# Fitting a Nanobody to an RNase H-like Domain, Replacement by Replacement

The target is a reverse transcriptase RNase H-like domain-containing protein from the mussel *Mytilus*; the chain used here may be one domain of it. The binder is a nanobody, a single antibody domain that reaches its target mainly through three loops, CDR1 to CDR3.

Target: MRVIIPGRSFISYLLNIAHSVKELHHHVTLNSSCKNDLLLWHKFLDQWNGISFFIDDNIVNASDFDLYTDAASTVGFGGYFKNRWFQALWPVEMKLDTELSLSMAYMELYPIVIAAIIWGNEWSGNRILFHCDNMATVLIIKKGRSKSLEIMRLMRRLTWCSAKYNVIIYATHVAGKCNTIADALSRLQMDRSRQLCPTASVEPCHCPPHSEILWN

Starting binder: QVQLVESGGGVVQPGRSLRLSCAASGSTSDIVVMGWYRQAPGKQRELVASIYISSGIKNYADSVKGRFTISRDNSKNTMYLQMNSLKPEDTAVYYCYAYSQETDSSGNPVSSLYWGQGTQVTVSS

Here is the predicted structure of the unmutated complex.
């Protein structure tokens, strides 16, 4: 079995960070982007065990694991994985950011990052298919890039989880009417979510605080 | 519904102090976070300080740490921003905000963000 580094975009980001550090030594001036890249490198190296695990490209496209998430702009977000779930009202930082940016893709990426933090260690060595009803979000995940600075903060966190847990993460489009459990969770509609998934666990998974989502 | 009224802005010399107030009225029991944003001419709004109502945890922008202090008088639903050692770069319109986790008339959860109208702070060099 051939071992391949997870995601070419993560390796490219690491190389760009390394070149940015070298340039900082030559120029004496740091901008906020370079400082954030150095902080990400520091956190990665502190937790990295010095051995990479690579996932073979021949792993079946259909993941062993399906993830469903959704966002409701005036309420919150939710996610469902097997019989476990999370939901929460928007943290104030997300409401402040969406007031300024008005980006649905930003809001829909948030629960995907939450899920990767909560369940990423269980996904190790697997491909995870994220079901998303927004094509812009699907494309952002496929490319690993966006022109939005706020979206890229979320994507860097997602890339970190992918590297830390040795997980390939990809998204596919699902029609919104086929994402009913996640929709109910994003609206905190507990009676509806219980009717849709009666086998779901009694207690939710705890969502990490916003400070663990965006480190800068 | 929450209404926010700011006061305390003005024109001051560098090195002096001002105290901003933000009085909250209406359904204030659902407020989770209150804070201050500022916007200088031609710049984007930036966070200045915030306070979580239940825990009392406070956050500050790096540019104001050690100079500004956020506080709240629970009995009066009033938040304050004590601004010491003011600099010309502190010149901006200061906005109070409140973040609320409330329920609409149908019983559905809602994450609501409320803003004051802003108060001008000018630090002349």
């Amino acid at each position: 079995m051939r071992v391949i580094i997870p995601g070419r975009s993560f390796i490219s980001y690491l190389l760009n960070i390394a070149h940015s550090v070298k340039e900082l030594h030559h120029h004496v001036t740091l901008n906020s982007s370079c400082k954030n890249d150095l902080l990400l490198w520091h956190k990665f190296l502190d937790q990295w065990n010095g051995i990479s695990f690579f996932i073979d490209d021949n792993i079946v496209n259909a993941s062993d694991f399906d993830l469903y998430t959704d966002a409701a702009s005036t309420v919150g977000f939710g996610g469902y994985f097997k019989n476990r779930w999370f939901q929460a009202l928007w943290p104030v930082e997300m409401k402040l950011d969406t007031e300024l940016s008005l980006s649905m893709a930003y809001m829909e990426l948030y629960p995907i990052v939450i899920a990767a933090i909560i369940w990423g260690n269980e996904w190790s060595g697997n491909r995870i298919l994220f079901h998303c009803d927004n094509m812009a979000t699907v494309l952002i995940i496929k490319k690993g890039r966006s022109k939005s600075l706020e979206i890229m903060r979320l994507m860097r966190r997602l890339t970190w989880c992918s590297a830390k847990y040795n997980v390939i993460i990809y998204a596919t489009h699902v029609a919104g009417k086929c994402n009913t459990i996640a929709d109910a969770l994003s609206r905190l509609q507990m009676d509806r979510s219980r009717q849709l998934c009666p086998t779901a666990s009694v207690e939710p998974c705890h969502c990490p605080p916003h400070s663990e989502i965006l480190w800068n | 519904q929450v209404q926010l009224v700011e006061s305390g802005g003005g024109v001051v010399q560098p090195g002096r102090s001002l105290r901003l107030s933000c009085a909250a009225s209406g359904s204030t029991s659902d407020i989770v976070v209150m804070g201050w944003y500022r916007q200088a001419p031609g710049k984007q709004r930036e966070l200045v300080a915030s306070i979580y109502i239940s825990s009392g945890i406070k956050n500050y922008a790096d540019s104001v740490k050690g100079r500004f202090t956020i506080s709240r008088d629970n009995s009066k639903n009033t938040m304050y921003l004590q601004m010491n050692s003011l600099k010309p770069e502190d010149t901006a319109v200061y906005y109070c905000y409140a973040y609320s986790q409330e329920t609409d008339s149908s019983g559905n959860p809602v994450s609501s963000l409320y803003w004051g109208q802003g108060t001008q702070v000018t630090v002349s060099s």

Residues are numbered sequentially along each chain, not by an antibody scheme. Nobody has measured binding here: the structures and the effects described all come from a structure prediction model.

In the starting pose, the nanobody sits against a helix of the target that includes V92, E93, K95 and L96, and against the neighboring stretch from A88 to W90. CDR3 does most of the work. The binder's Y99 hydrogen-bonds to the backbone of W90 and packs on V92 and K95. S111 pairs backbone to backbone with T74, and its side chain bonds to the backbones of V75 and W90. L113, Y97, Q101 and P109 add nonpolar contacts. From CDR1, V33 rests on V92; from CDR2, Y52 hydrogen-bonds to E93.

Each candidate below is compared with the parent, the best design so far. When the parent stays, none of the candidate's replacements is carried forward.

## Candidate 1: Y52->F, I53->V, Y99->L, S111->L

Combining Y52->F and I53->V in CDR2 with Y99->L and S111->L in CDR3 is predicted to be very harmful, so the parent stays. The model finds no reliable placement for this candidate, which leaves its new contacts unknown. At stake are Y52's bond to the target's E93, Y99's contacts with W90, V92 and K95, and S111's bonds around T74, V75 and W90. I53 has no steady contact to lose. One likely problem is size: leucine is much bulkier than serine at 111.

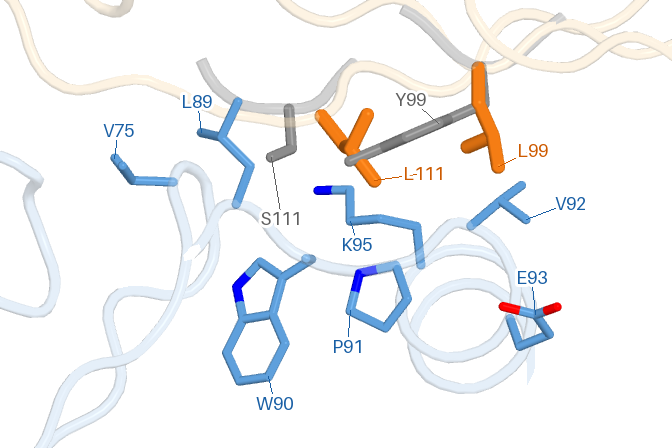
Close-up of Y99->L and S111->L laid onto the parent's pose, with the old side chains gray, the new ones orange and target residues including L89, W90, V92 and K95 blue. Dashes in these pictures mark polar contacts in a single prediction; the text follows the consensus of the predictions, so the two can differ.

## Candidate 2: Y99->R, S100->A, Q101->L, S111->A

With Y99->R, S100->A, Q101->L and S111->A, all in CDR3, the complex is predicted to bind about as well as before. The set looks harmless, but the parent stays. The pose shifts. R99 keeps a bond to the backbone of the target's W90 but now packs on L89; L101 moves from L89 to V75; A111 keeps its backbone pairing with T74 and touches L89. Position 100 has no steady contact either way. Binder residues V32 and V33 gain L89, while Y37 and Y97 lose L96. The gains and losses probably offset each other.

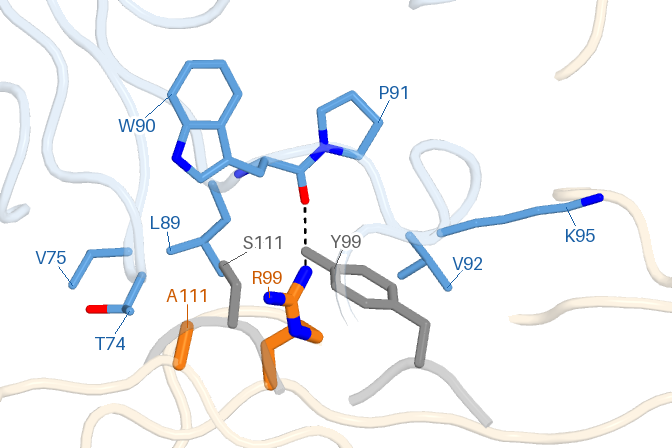
Close-up of Y99->R and S111->A, with target residues including T74, L89, W90 and K95.

## Candidate 3: Y52->E, Y99->D, P109->S, S111->D

The replacements Y52->E, Y99->D, P109->S and S111->D are together predicted to destabilize the complex strongly, and the parent is kept. No dependable pose emerges. In the parent, Y52 bonds to E93 of the target, P109 packs on L188, and Y99 and S111 both reach W90 and K95. A plausible contributor is charge: glutamate at 52 would bring a negative group toward E93, which is also negative.

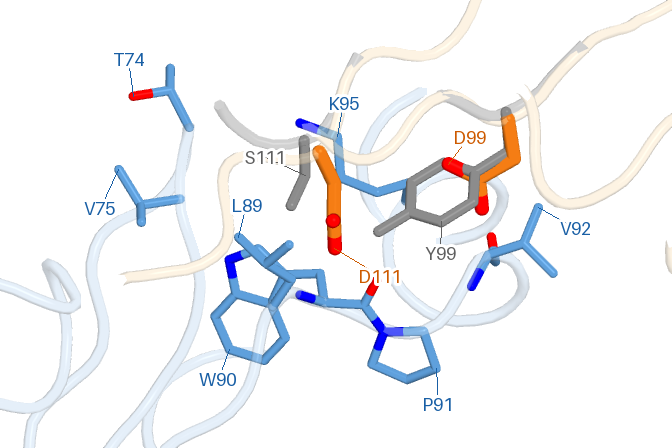
Close-up of Y99->D and S111->D laid onto the parent's pose, with target residues including T74, W90, V92 and K95.

## Candidate 4: Y52->M, Y99->W, S111->K, L113->F

Y52->M, Y99->W, S111->K and L113->F make a candidate that is predicted to bind far worse, so the parent remains. Its placement is unresolved. The parent's S111 lies against the target's K95, and L113 packs on K95, L96 and E99. Lysine at 111 would put a second positive charge near K95, which may be part of the trouble, though the four replacements cannot be separated.

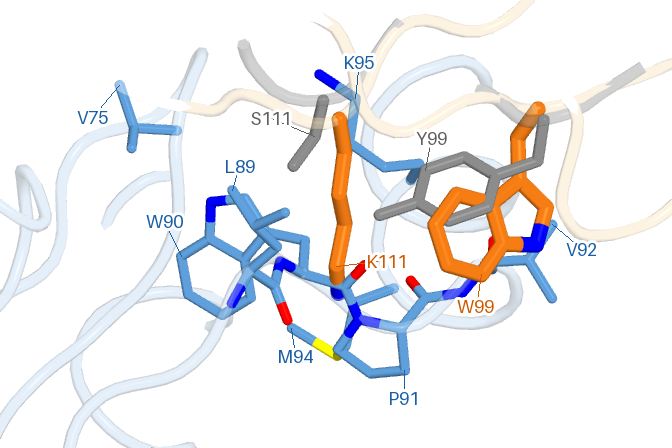
Close-up of Y99->W and S111->K laid onto the parent's pose, with target residues including V75, W90, M94 and K95.

## Candidate 5: V33->S, I57->R, Y99->L, S111->A

Introducing V33->S in CDR1, I57->R in CDR2, and Y99->L and S111->A in CDR3 is predicted to be severely harmful. The parent stays. Again the model does not settle on a pose. S111->A also appears in the harmless second candidate, so it is not the obvious suspect. V33 packs on the target's V92 in the parent, and polar serine is probably a poorer partner there. I57 has no steady contact, and Y99->L remains a possible cause too.

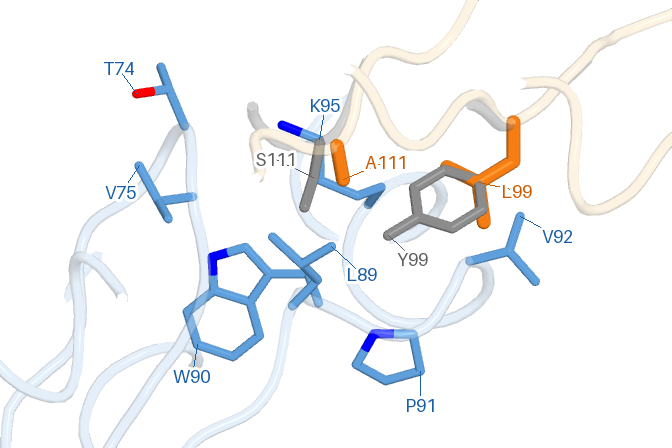
Close-up of Y99->L and S111->A laid onto the parent's pose, with target residues including T74, L89, V92 and K95.

## Candidate 6: Y52->Q, Y97->W, V110->I, S111->R

A large loss is predicted when Y52->Q, Y97->W, V110->I and S111->R are combined: the candidate binds far worse in the model, and the parent is retained. Its contacts cannot be read with confidence. Before the change, Y97 packs on the target's L96, V110 only grazes T74, and S111 sits close to K95. Arginine at 111 is both large and positive, a doubtful match for a tight spot near a lysine.

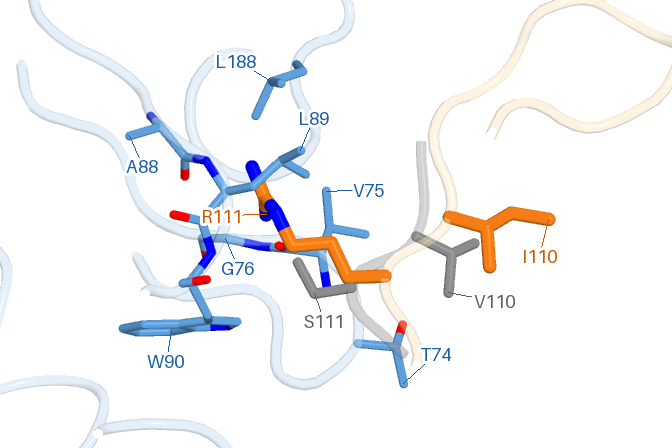
Close-up of V110->I and S111->R laid onto the parent's pose, with target residues including T74, V75, L89 and L188.

## Candidate 7: Q101->I, P109->K, L113->R

Q101->I, P109->K and L113->R, all in CDR3, are predicted to destabilize the complex strongly, leaving the parent in place. The model offers no trustworthy pose. Q101 packs on the target's L89, P109 on L188, and L113 on K95, L96 and E99. Arginine at 113 would probably sit poorly beside K95 and nonpolar L96, although E99 could offset some of the charge.

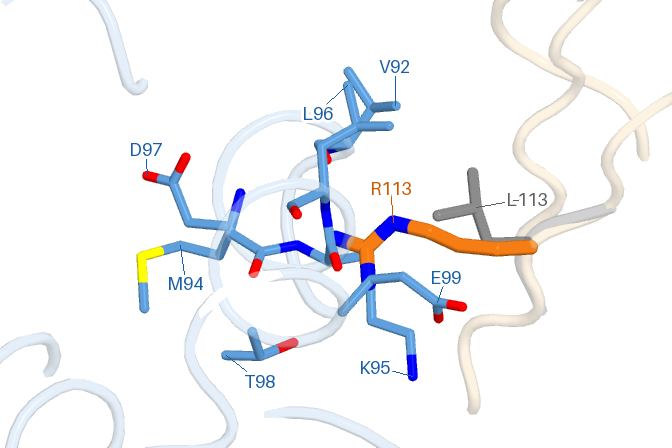
Close-up of L113->R laid onto the parent's pose, with target residues including V92, K95, L96 and E99.

## Candidate 8: Y97->P, P109->G, S111->N, L113->P

Placing Y97->P, P109->G, S111->N and L113->P in CDR3 is predicted to be very harmful, and the parent stands. Where the altered loop would rest is uncertain. The parent's Y97 and L113 both pack on the target's L96, P109 covers L188, and S111 anchors the loop at T74. Proline is smaller than leucine and probably fills the space at 113 less well, but any of the four could matter.

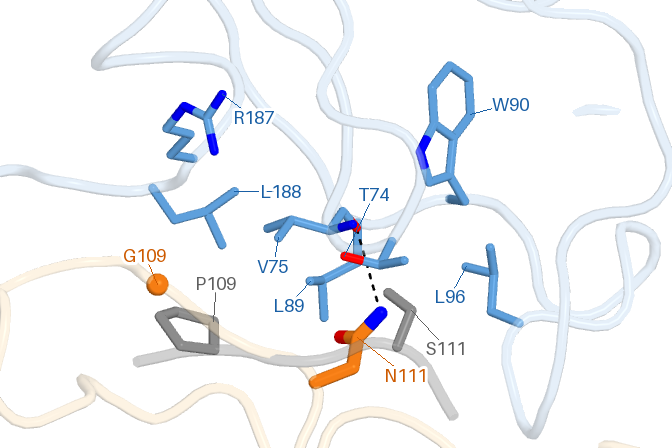
Close-up of P109->G and S111->N, with target residues including T74, W90, R187 and L188.

## Candidate 9: I57->Q, Y99->M, Q101->L, S111->A

The combination of I57->Q in CDR2 with Y99->M, Q101->L and S111->A in CDR3 is predicted to bind far better. It becomes the new parent, and all four replacements carry forward. The pose shifts. I57 touched nothing steadily; Q57 bonds to the backbones of the target's C205 and C207 and packs on H206. M99 packs on L89 and K95, L101 moves to V75, and A111 keeps its backbone bonds to T74 and K95 while packing on L89. V32 gains L89 and L188. Glutamine's polar side chain probably suits the exposed backbone of the cysteine loop, but the gain belongs to the set.

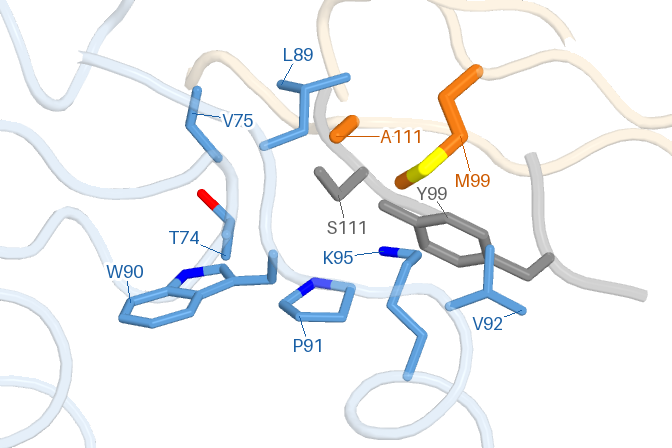
Close-up of Y99->M and S111->A, with target residues including T74, L89, V92 and K95.

## Candidate 10: Y52->Q, Q57->Y, V110->E, A111->L

Y52->Q, Q57->Y, V110->E and A111->L are jointly predicted to be very harmful to the new parent, which is kept. No firm pose results. In this parent, Y52 packs on the target's A88 and bonds to the backbone of L89, Q57 holds the cysteine loop, V110 packs on T74, and A111 lies against L89. Leucine at 111 is again a likely problem because of its size.

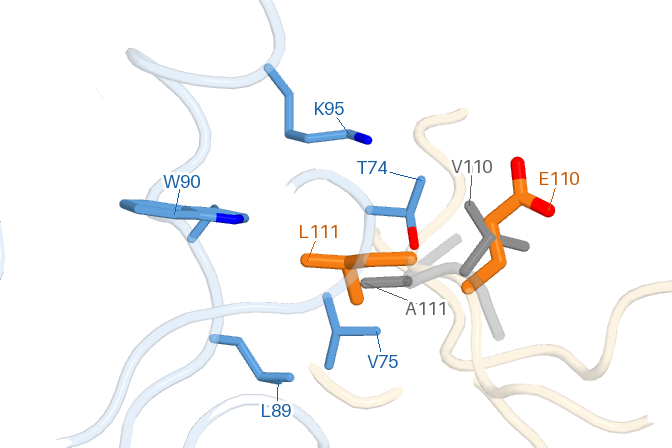
Close-up of V110->E and A111->L, with target residues T74, V75, L89, W90 and K95.

## Candidate 11: S55->D, N59->W, Y97->G, P109->S

Replacing S55->D and N59->W in CDR2 along with Y97->G and P109->S in CDR3 is predicted to make binding far worse. The parent stays. The model cannot place the result reliably. S55 packs on the target's P204; N59 bonds to H206 and the backbone of C207 and packs on P209; Y97 rests on V92; P109 packs on V75. Tryptophan is far larger than asparagine and may crowd the loop around H206.

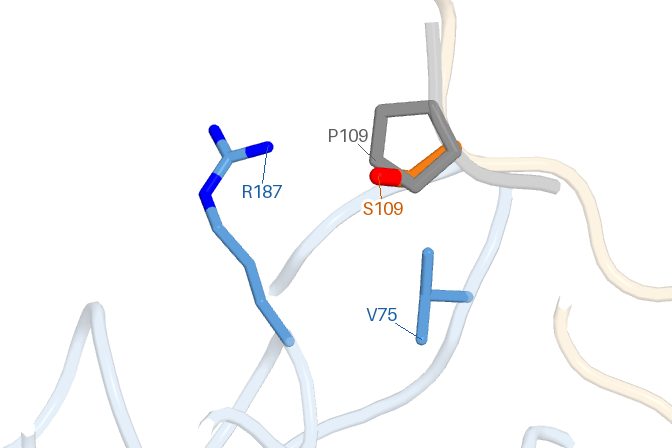
Close-up of P109->S laid onto the parent's pose, with target residues V75 and R187.

## Candidate 12: Y52->I, Q57->Y, M99->L, V110->E

The set Y52->I, Q57->Y, M99->L and V110->E is predicted to destabilize the complex strongly, so nothing carries forward. Its pose is too uncertain to interpret. The parent's Y52 and M99 both contact the target's L89, Q57 bonds to C205 and C207, and V110 packs on T74. Isoleucine has neither the aromatic ring nor the polar group of Y52, a likely part of the loss.

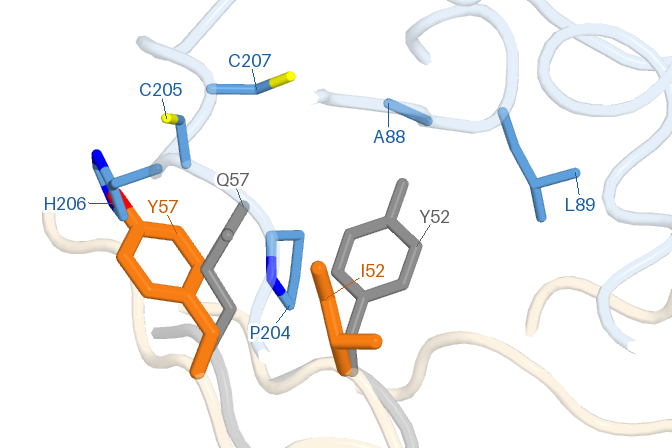
Close-up of Y52->I and Q57->Y laid onto the parent's pose, with target residues A88, L89, P204, C205, H206 and C207.

## Candidate 13: Y52->E, P109->R, V110->E

Y52->E, P109->R and V110->E together are predicted to be harmful, plainly but not drastically, and the parent stays. This pose can be read. E52 loses the target's A88 and L89 altogether. R109 keeps its backbone bond to T74 and adds side-chain bonds to the backbones of R187 and L188, while E110 still packs on T74. Elsewhere, S55 loses P204 and Q57 loses C207. Charged glutamate is probably a poor substitute for tyrosine beside A88 and L89, and R109's new bonds do not make up the difference.

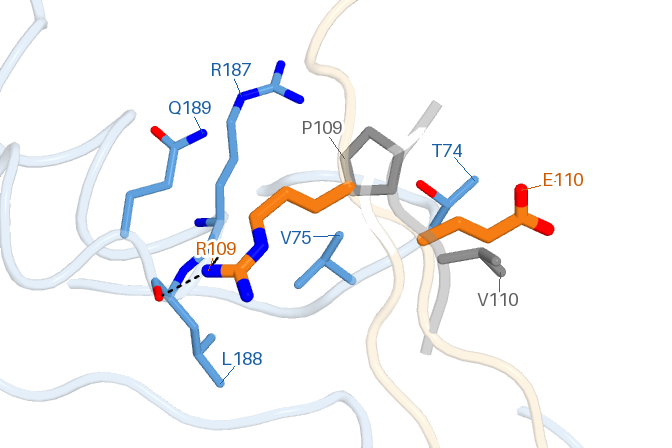
Close-up of P109->R and V110->E, with target residues T74, V75, R187, L188 and Q189.

## Candidate 14: Y52->F, M99->E, P109->F, A111->Q

With Y52->F, M99->E, P109->F and A111->Q, the candidate is predicted to bind far worse, and the parent is retained. The model gives no clear placement. Phenylalanine keeps the ring of Y52 but cannot make its side-chain bond to the backbone of the target's L89, which may contribute. M99->E is harder to explain, since a negative charge near K95 might have been expected to help.

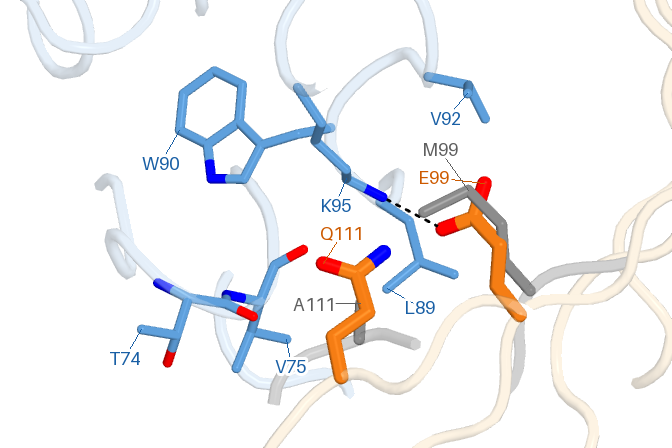
Close-up of M99->E and A111->Q, with target residues including T74, L89, V92 and K95.

## Candidate 15: Q57->I, K58->T, L101->Q, V110->E

Q57->I, K58->T, L101->Q and V110->E are predicted to be very harmful in combination; the parent holds. The pose is unresolved. Q57 bonds to the backbones of the target's C205 and C207, K58 bonds to H206 through its own backbone, L101 packs on V75, and V110 packs on T74. Isoleucine at 57 cannot form side-chain hydrogen bonds, so the hold on the cysteine loop probably weakens.

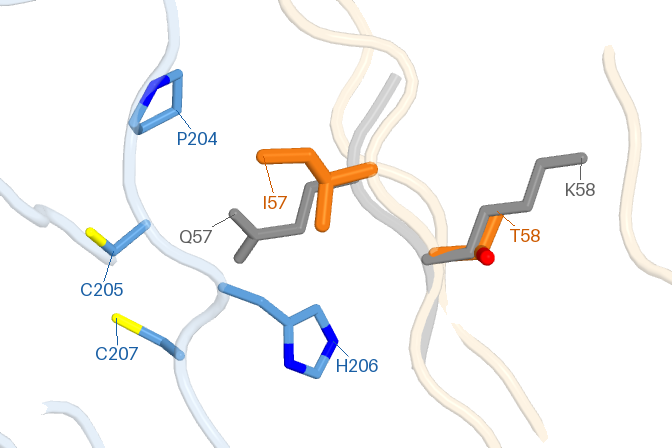
Close-up of Q57->I and K58->T laid onto the parent's pose, with target residues P204, C205, H206 and C207.

## Candidate 16: N59->S, M99->Q, L101->I, P109->R

Bringing in N59->S, M99->Q, L101->I and P109->R is predicted to stabilize the complex, and this candidate becomes the parent with all four replacements. S59 only skims the target's H206 and C207, where N59 bonded. Q99 still packs on L89 and adds a hydrogen bond to K95. I101 reaches V75, L89 and L188, and R109 bonds to the backbone of R187. V32 loses L188, and Q57 loses C207. Glutamine's mix of reach and polarity probably suits the ground between L89 and K95, though no single replacement is isolated.

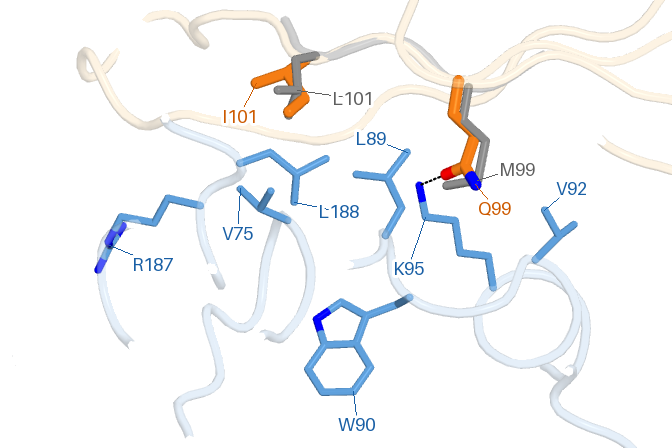
Close-up of M99->Q and L101->I, with target residues including V75, L89, K95 and L188.

## Candidate 17: Y97->D, I101->L, R109->P

Y97->D, I101->L and R109->P are together predicted to be helpful, and all three carry forward. Two of them restore earlier residues: L101 packs on the target's V75 again, and P109 regains V75 while giving up the bond to R187. D97 barely meets V92, so its contacts do not explain the gain. Around it, Q99 adds the backbone of W90 and V92, and V32 recovers L188. The smaller aspartate may leave more room for its neighbors, but this is uncertain.

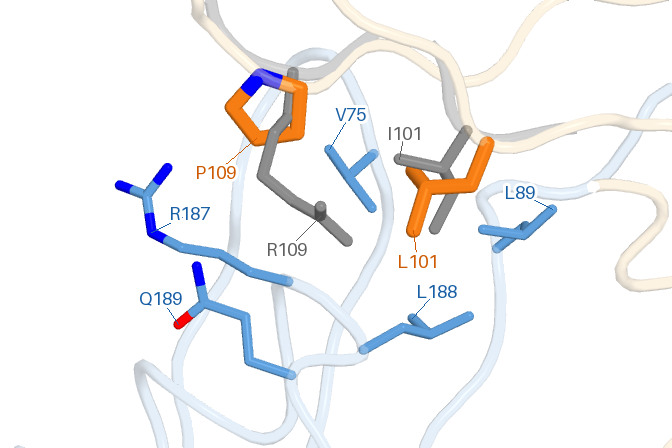
Close-up of I101->L and R109->P, with target residues V75, L89, R187, L188 and Q189.

## The final design

The last candidate is the overall best, predicted to bind far better than the starting design. It differs from the start by I57->Q, N59->S, Y97->D, Y99->Q, Q101->L and S111->A.

Final binder: QVQLVESGGGVVQPGRSLRLSCAASGSTSDIVVMGWYRQAPGKQRELVASIYISSGQKSYADSVKGRFTISRDNSKNTMYLQMNSLKPEDTAVYYCDAQSLETDSSGNPVASLYWGQGTQVTVSS

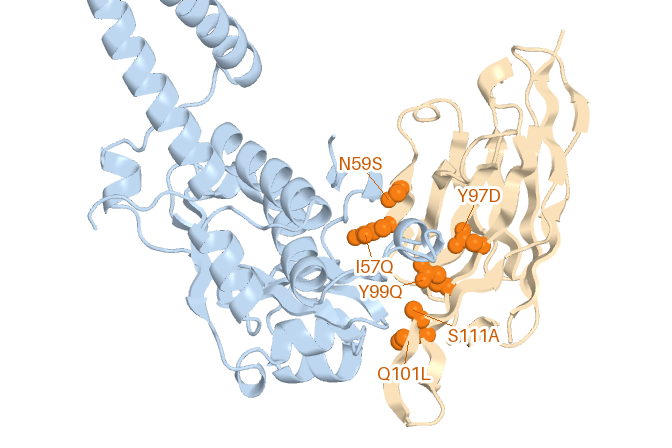
The whole final complex, with the target pale blue, the binder pale orange and the side chains that differ from the start shown as orange spheres.

## What this target wants from a binder

The predictions favor a small residue at 111, where the loop pairs with the target's T74 beside L89 and K95. Alanine appears in the better designs, while leucine, lysine, arginine, aspartate, asparagine and glutamine all occur in strongly harmful sets. Alanine does not rescue every combination.

At 99, they favor a flexible side chain that can pack on L89 and also bond to K95 and W90. Glutamine does this in the final design. Methionine and arginine are tolerated in some sets; leucine, tryptophan, aspartate and glutamate appear only in harmful ones.

Tyrosine at 52 combines a ring against A88 with a bond to the backbone of L89. Every set that replaces it is predicted to be worse, though never in isolation. The same caution applies to leucine at 113, which packs on V92 and K95, and to valine at 110, which packs on T74.

At 101, a nonpolar residue facing V75 is favored, with leucine in the final design. Proline at 109 also packs there; arginine can work, but its extra bonds do not guarantee a gain.

In CDR2, glutamine at 57 suits the loop from P204 to H206, and tyrosine or isoleucine in its place accompanies large losses. A small polar residue at 59 is enough to bond to H206, while tryptophan appears in a failed set. At the edge, the binder's K65 forms a salt bridge with E212, but D62 lies close to the same negative residue, a possible weak point that these candidates leave untested.

Overall, the predictions favor compact CDR3 packing and polar CDR2 contacts, and they advise against bulk at 111 and added positive charge near K95.